Binder variants against a Clostridium sigma-70 family sigma factor

The target was a sigma-70 family RNA polymerase sigma factor from Clostridium, or possibly one domain of it.

Target sequence: MEETNNIENLLIDIYNSTYDDVYRYVICKCRDVNNAGDLMQNIYLNFYKTLKNKRNIREPKKYLISIAKNELYKHYGILKMLRNHVPIFSESNDETSYKFEEDLKFEHNYDEKLLCKEIWNYLKCTDLLTFKIFVLYFKEDLKIKEISNILKIKESTVKNRLYRTMIKINNKFKI

Starting minibinder sequence: SRARRIYKFFRRVDKVLTSPKVKISPRNRRRLEKVHARLKKTYYSTGEVNIRDLLKALFLIIDFL

Folding the sequences together gives this model.
């Protein structure tokens, strides 16, 4: 009924628009980068199978995260996996900062969807530990004690990182 | 202005909480109601917005806007 090229073009569009968010969710819960790659492939393969069955998917990212939760559960059990330190996540050190004056203060009529997207984009540029704390605290709704146990760091460290970064977000985005 | 942005945000949370078409889990509804009430009480009594509560509310409603 539907052409294979049409479904594959839709998959590519959704992939390009969702990959970073799905990847960050997965890497936060994965033991190493190699497992993250395999999990990403399985997630999008499962999503593709859903598209072929002509299911109407209103919110593709939400659905992809649901698939990701299932895949992570199958491989690791979510709490057990999160106890293991994610292997080195740092990219190459060749970040050349071209310094345009992009210190635009976000004093604006903001759309909450856009604001949320910008906050999470900012968080992906922070260190990995801070990103994990935010995912666990805000997306997984874990208490600071639970996050401390999972990441094997002091509660004070979780708390300080969480609040310091919230202050940075407030200042940067003028919430 | 900041006051206008905060008011619009509170109104949008109200919309999520009162809309019959929004599919929000009972657990997340209770969480959102609690943080929304706290945000409004603090803001209208002191002019302050707790950033943790604001982010909690923001991240809870984003899928429903």
């Amino acid at each position: 009924m539907e052409e294979t090229n049409n479904i594959e073009n839709l998959l590519i569009d959704i992939y390009n628009s969702t990959y970073d968010d799905v990847y960050r969710y997965v890497i936060c819960k994965c033991r190493d980068v190699n497992n993250a790659g395999d999990l990403m492939q399985n997630i999008y393969l499962n999503f593709y199978k859903t598209l072929k069955n002509k299911r109407n998917i209103r919110e593709p990212k939400k659905y992809l995260i649901s698939i990701a939760k299932n895949e992570l559960y199958k491989h690791y059990g979510i709490l057990k996996m999160l106890r293991n330190h994610v292997p080195i996540f740092s990219e190459s050190n060749d970040e050349t900062s071209y310094k345009f004056e992009e210190d635009l203060k976000f004093e604006h009529n903001y759309d909450e969807k856009l604001l949320c997207k910008e906050i999470w984009n900012y968080l992906k540029c922070t260190d990995l530990l801070t990103f994990k704390i935010f995912v666990l605290y805000f997306k997984e709704d874990l208490k600071i004690k639970e996050i401390s146990n999972i990441l094997k760091i002091k509660e004070s460290t979780v708390k300080n990182r969480l609040y310091r970064t919230m202050i940075k977000i407030n200042n940067k985005f003028k919430i | 202005s900041r006051a206008r942005r905060i008011y619009k945000f509170f109104r949008r949370v109200d919309k999520v909480l009162t809309s019959p078409k929004v599919k929000i889990s009972p657990r997340n509804r209770r969480r959102l109601e609690k943080v929304h009430a706290r945000l409004k009480k603090t803001y209208y009594s002191t002019g302050e917005v707790n950033i943790r509560d604001l982010l909690k509310a923001l991240f809870l409603i984003i899928d429903f806007l």

All structures and outcomes here were predicted by computation, and none was tested experimentally.

Trial 1. With Lys56→Met and Asp63→Asn in the binder's third helix, predicted affinity was neither gained nor lost, and the starting design remained the reference. Lys56 had rested against target Tyr137 and Phe138, whereas methionine reached only Phe138. Position 63 made no lasting contact in either form. The binder shifted, and its Arg52 lost a hydrogen bond to target Tyr163 at no evident net cost.

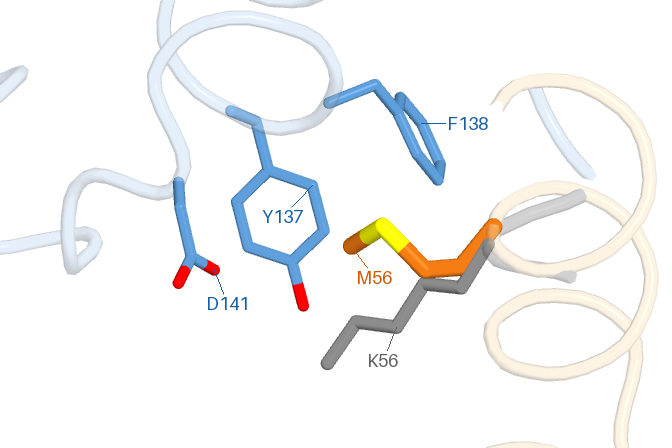
Lys56→Met, with the old side chain in gray, the new one in orange, and target Tyr137, Phe138 and Asp141 in blue. Throughout, dashed lines are the polar contacts of just the one model drawn; some don't hold up in repeat predictions, and the text doesn't count them.

Trial 2. With Arg52→Met included, the binder was predicted to fall far short of the reference. This third-helix arginine had lain against target Tyr137 and Met166 and hydrogen-bonded to Tyr163. The variant could not be placed reliably on the target, so its contacts were unknown. Methionine is also long and flexible, which suggested that the missing charged, hydrogen-bonding tip mattered.

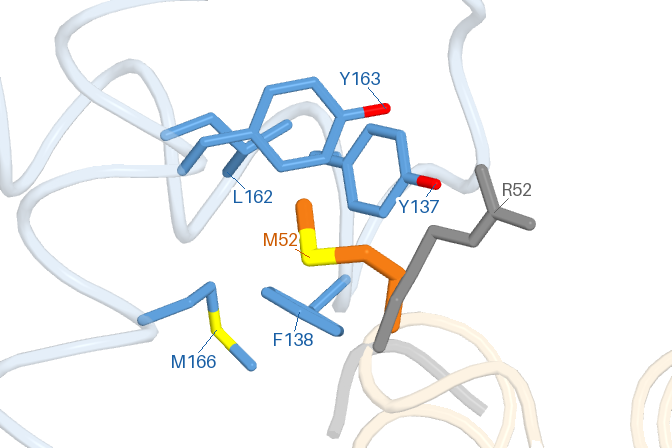
Arg52→Met among target Tyr137, Phe138, Tyr163 and Met166.

Trial 3. Tyr7→Lys in the first helix and Lys56→Gln in the third together favored predicted binding, and both entered the reference. Position 7 had no steady partner before or after. Gln56 gave up target Tyr137 but stayed against Phe138 and hydrogen-bonded to its backbone, a role well suited to an amide. Binder Arg2 also gained a hydrogen bond to the backbone of target Ile175. Glutamine offered the more direct explanation, but neither edit was tried alone.

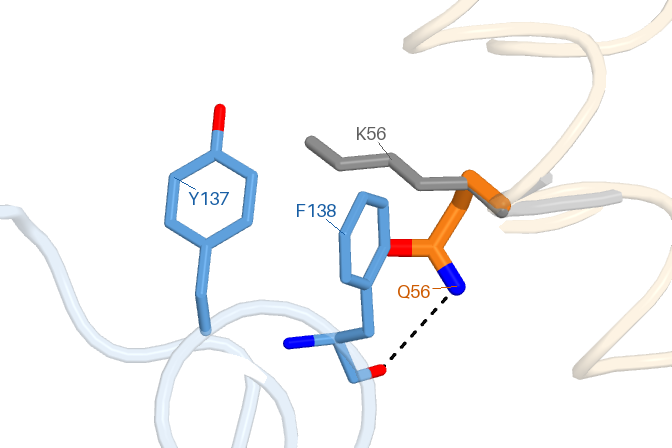
Lys56→Gln beside target Tyr137 and Phe138, with the old binder overlaid on the new pose.

Trial 4. For Asp63→Arg, the predicted outcome against the reference was a loss. The aspartate, late in the third helix, had made no persistent contact, while arginine hydrogen-bonded to the backbone of target Lys139. That added bond did not explain the decline.

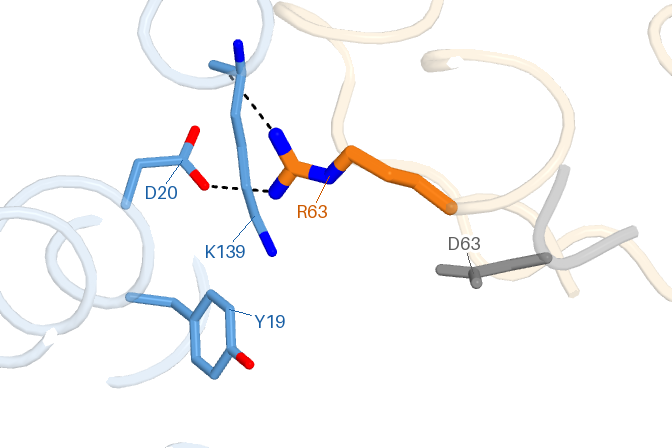
Asp63→Arg with target Tyr19, Asp20 and Lys139, the old binder overlaid on the new pose.

Trial 5. As a result of Arg52→Tyr and Gln56→Lys, much predicted affinity was lost. Arg52 had touched target Tyr137, Phe138 and Met166, and Gln56 had bonded to the Phe138 backbone. No dependable arrangement emerged for the variant. Because the starting design had accommodated Lys56, suspicion fell mainly on replacing arginine with a rigid, uncharged ring, though the trial did not separate the edits.

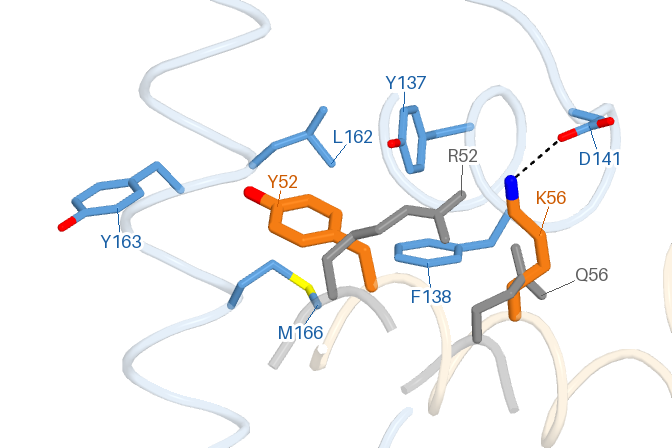
Arg52→Tyr and Gln56→Lys near target Tyr137, Phe138, Asp141 and Met166.

Trial 6. Carrying Lys8→Ala, the binder was expected to outbind the reference, and the edit was kept. Neither side chain at this first-helix position held a steady target contact, but the binder adopted a different pose. Removing a long, charged side chain may have allowed a better overall fit, although no direct contact accounted for the gain.

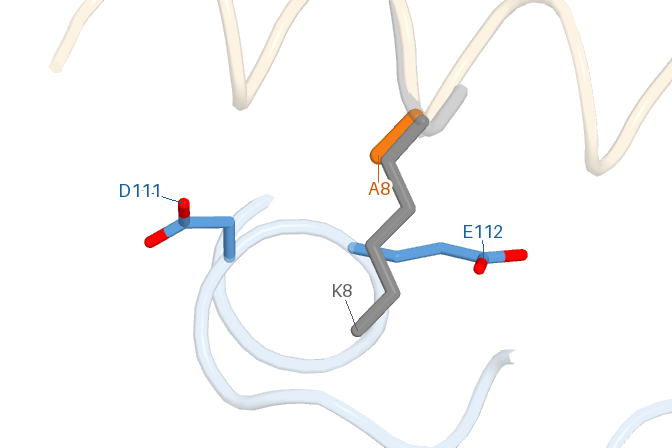
Lys8→Ala near target Asp111 and Glu112, with the old binder superimposed on the new pose.

Trial 7. Ser1→Phe, at the binder's amino terminus, had a neutral influence on predicted binding and was not retained. Neither residue engaged the target, so the added ring apparently had nothing to cover. The pose moved, and binder Ile51 lost touch with target Ile169.

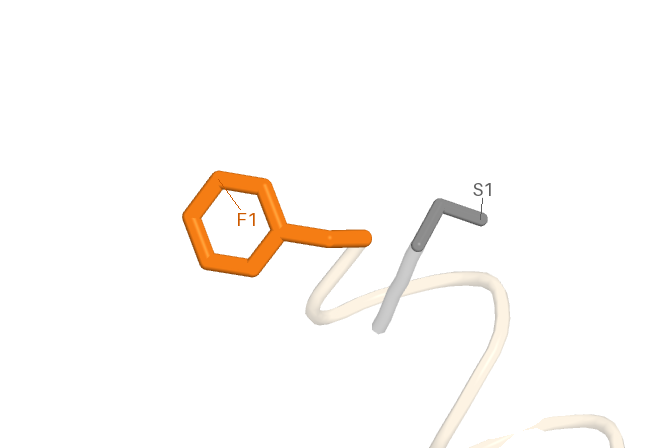
Ser1→Phe, with no target residue near enough to be drawn.

Trial 8. For Leu55→Phe, the computed result relative to the reference was a large loss. From the third helix, leucine had nestled against target Phe138, Met166 and Ile169. Phenylalanine kept these and also reached Ile119, Leu123 and Phe134, but binder Ile51 came away from target Ile169, and binder Arg52 from target Phe138. The larger ring probably crowded this hydrophobic patch and displaced its neighbors.

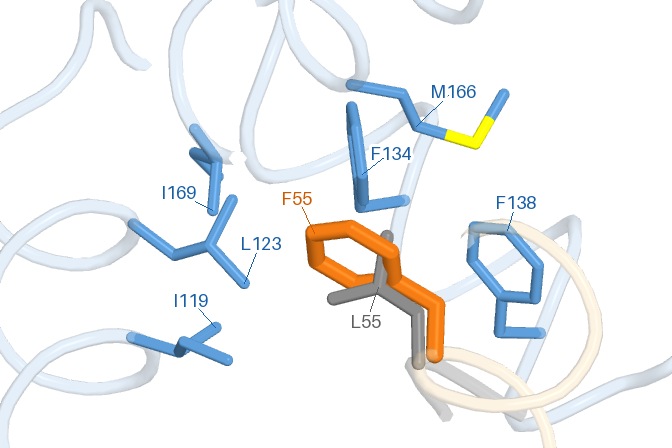
Leu55→Phe among target Ile119, Leu123, Phe134, Phe138, Met166 and Ile169.

Trial 9. Following Arg4→Glu and Phe64→Tyr, modelled affinity neither rose nor fell, and the reference stood. These positions, in the first and third helices, lacked stable target contacts before and after, which may be why even a charge reversal was tolerated. A salt bridge appeared between binder Asp63 and target Lys29 without net benefit.

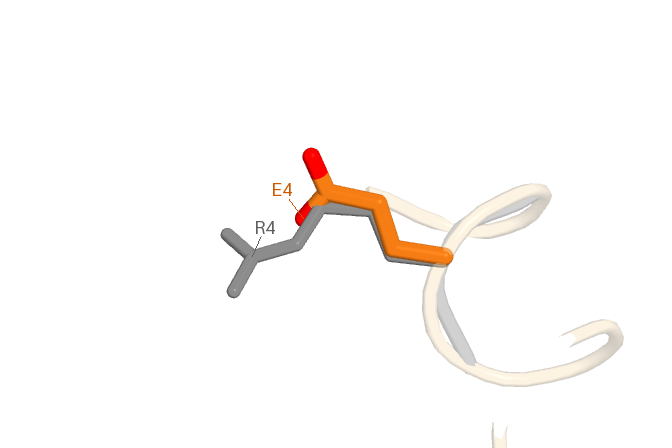
Arg4→Glu, with the old binder overlaid on the new pose and no target residue close enough to show.

Trial 10. With Arg31→Lys in its second helix, the binder was predicted to track the reference closely, and arginine stayed. Arg31 had lain against target Asp141, formed a salt bridge with it, and hydrogen-bonded to the backbones of Phe138 and Lys139. Lysine preserved only the salt bridge, suggesting that positive charge was the main requirement here.

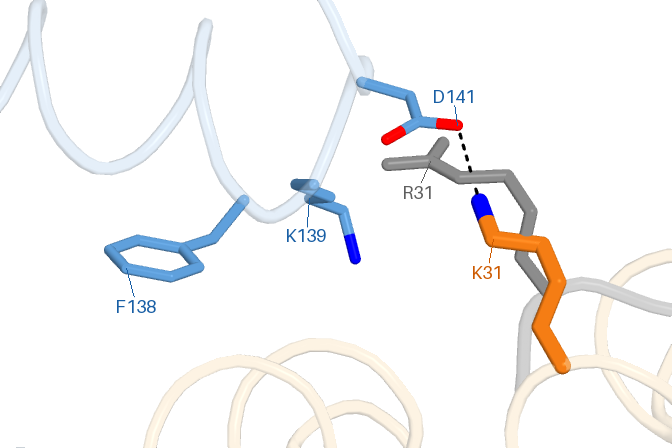
Arg31→Lys beside target Phe138, Lys139 and Asp141.

Trial 11. Arg11→Lys in the first helix made little difference to modelled binding and was set aside. The pose shifted, but the edit conserved the charge, and neither side chain held on to the target.

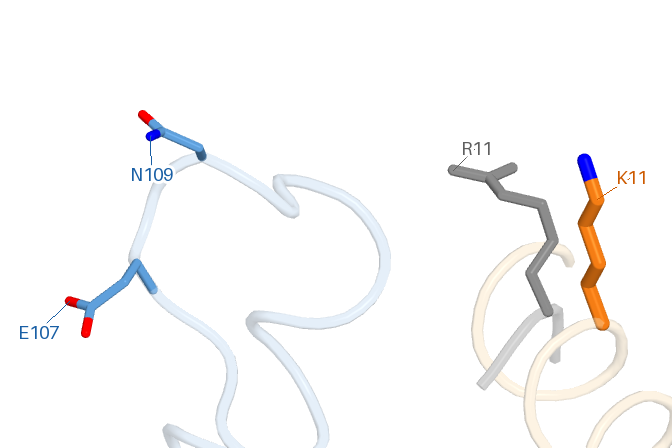
Arg11→Lys near target Glu107 and Asn109.

Trial 12. For Ile62→Tyr with Phe64→Tyr, the prediction against the reference was a loss. Near the end of the third helix, Ile62 had leaned on target Trp120, whereas tyrosine met Lys113, Cys116 and Lys117 instead. Position 64 remained unengaged. As the binder moved, its Arg5 lost a salt bridge to target Glu118 and its Phe9 left target Cys116. Since Phe64→Tyr had been tolerated in trial 9, the bulkier residue at 62 was the likelier cause.

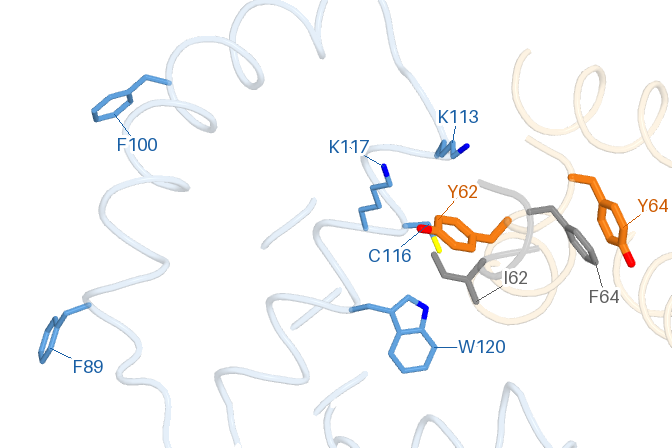
Ile62→Tyr and Phe64→Tyr with target Lys113, Cys116, Lys117 and Trp120.

Trial 13. As a result of Arg12→Ile, predicted affinity was gained, and this variant became the reference. Arg12 had no steady partner in the preceding reference, whereas isoleucine settled against target Glu112. Along the same first helix, binder Arg11 and Lys15 formed salt bridges with that glutamate, and binder Arg5 bonded to the backbone of target Phe173. A compact nonpolar residue may have covered the glutamate's carbon stem while letting its neighbors reach the charge.

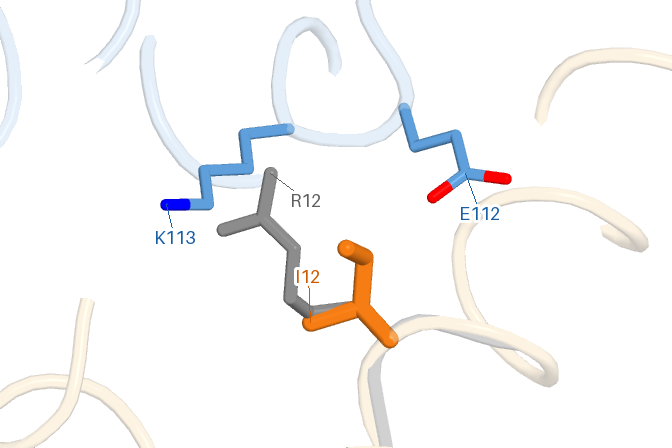
Arg12→Ile beside target Glu112 and Lys113, with the old binder laid over the new pose.

Trial 14. With Leu54→Ile in the third helix, the binder was expected to bind much like the reference, which kept leucine. Both isomers touched target Ile175, so this hydrophobic contact seemed indifferent to where the side chain branched.

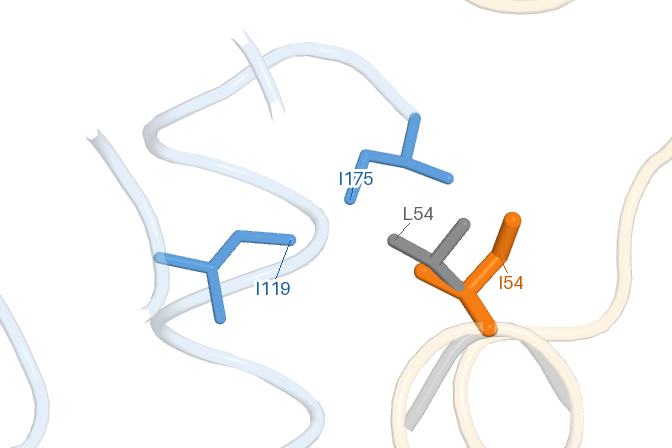
Leu54→Ile near target Ile119 and Ile175.

Trial 15. Leu58→Arg and Phe59→Tyr, both in the third helix, strongly disfavored predicted binding. Leu58 had contacted target Cys116 and Ile119; arginine kept Cys116 but traded Ile119 for a salt bridge to Glu112. Phe59 had sat among target Trp120, Leu123, Phe134, Val135, Phe138 and Lys139, of which tyrosine retained only Trp120 and Lys139. A charge and a hydroxyl probably suited this largely nonpolar surface poorly, though their separate costs were unknown.

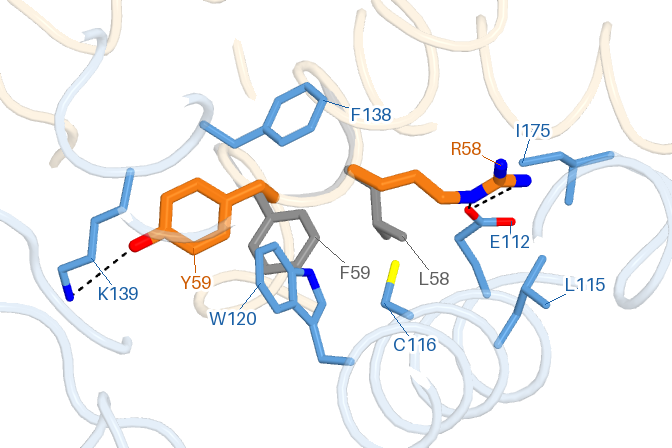
Leu58→Arg and Phe59→Tyr with target Glu112, Cys116, Trp120, Phe138 and Lys139, the old binder overlaid on the new pose.

Trial 16. For Arg31→Val and Ile62→His, the modelled outcome compared with the reference was a loss. Short, uncharged valine gave up the arginine's links to target Phe138, Lys139 and Asp141. Histidine stayed against target Trp120 and added a hydrogen bond to it. Losing the salt bridge was a plausible cause, consistent with trial 10, but greater polarity at position 62 could also have contributed.

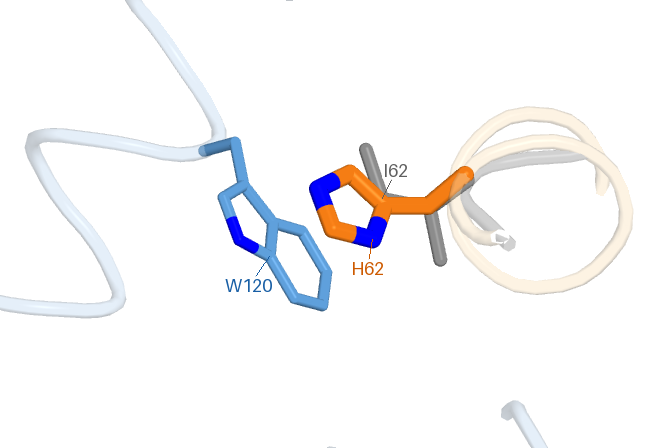
Ile62→His beside target Trp120, with the old binder superimposed on the new pose.

Trial 17. After Asp63→Glu, computed affinity was essentially unchanged, and aspartate was retained. In the reference, binder Asp63 now formed a salt bridge with target Lys139. The longer glutamate kept it and also reached the target's own Arg31. Charge pairs must compete with water, which may be why the extra one brought no benefit.

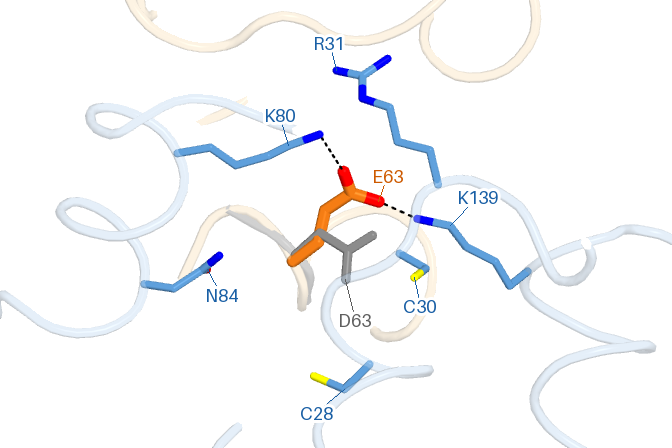
Asp63→Glu with target Arg31, Lys80 and Lys139, the old binder overlaid on the new pose.

Trial 18. With Ile12→Ala and Arg52→Lys included, the binder was predicted to keep pace with the reference, and neither edit was adopted. Alanine only grazed target Glu112, where isoleucine had rested. Lysine preserved the hydrogen bond to target Tyr137 and the contacts with Phe138 and Met166, and also lay against Tyr137. Set beside the methionine and tyrosine variants, this suggested that position 52 needed a long, positively charged side chain.

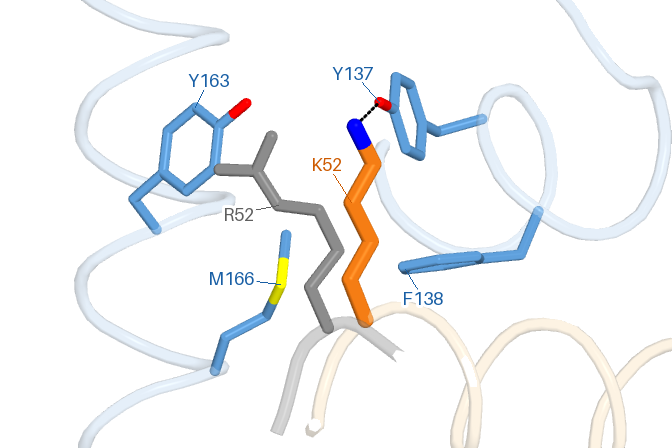
Arg52→Lys among target Tyr137, Phe138, Tyr163 and Met166.

The best design overall was the variant from trial 13, carrying Tyr7→Lys, Lys8→Ala, Arg12→Ile and Lys56→Gln. It was predicted to bind far better than the starting design, and its interface was modelled with confidence.

Final sequence: SRARRIKAFFRIVDKVLTSPKVKISPRNRRRLEKVHARLKKTYYSTGEVNIRDLLQALFLIIDFL

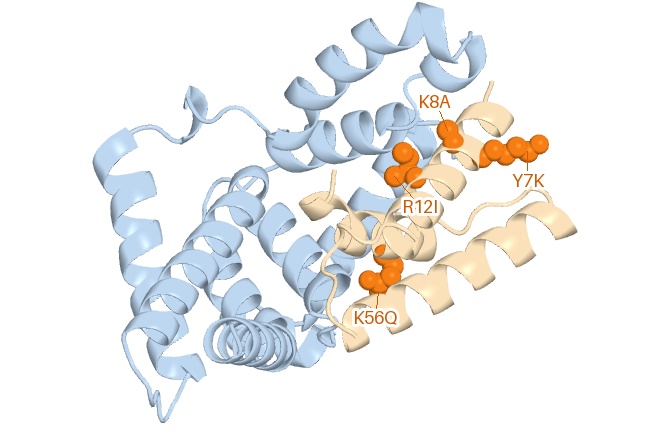
The whole final complex, with the target in pale blue, the binder in pale orange, and side chains that differ from the start as orange spheres.

Against this target, the predictions favored a third helix with a closely fitted hydrophobic face. Binder Ile51, Leu54 and Leu55 covered the region around target Met166, Ile169 and Ile175, with isoleucine equally acceptable at 54. Binder Leu58, Phe59 and Ile62 covered the surface that includes target Cys116, Ile119, Trp120 and Phe138.

Around that face, the predictions favored arginine or lysine at binder positions 31 and 52, facing target Asp141 and Tyr137 respectively, and an acid rather than arginine at 63, near target Lys139. Binder Gln56 supplied a hydrogen bond to the target backbone, although its gain was seen only together with Lys7. On the first helix, alanine at 8 and a compact nonpolar residue at 12 were preferred to long basic ones, with binder Arg11 and Lys15 pairing with target Glu112.

The predictions argued most directly against phenylalanine at binder position 55, an uncharged residue at 52 and arginine at 63. Paired edits also cautioned against added polarity at 58 and 59, polar rings at 62 and loss of the charge at 31. Extra contacts alone were a poor guide, since several variants gained them while predicted binding stayed level or fell.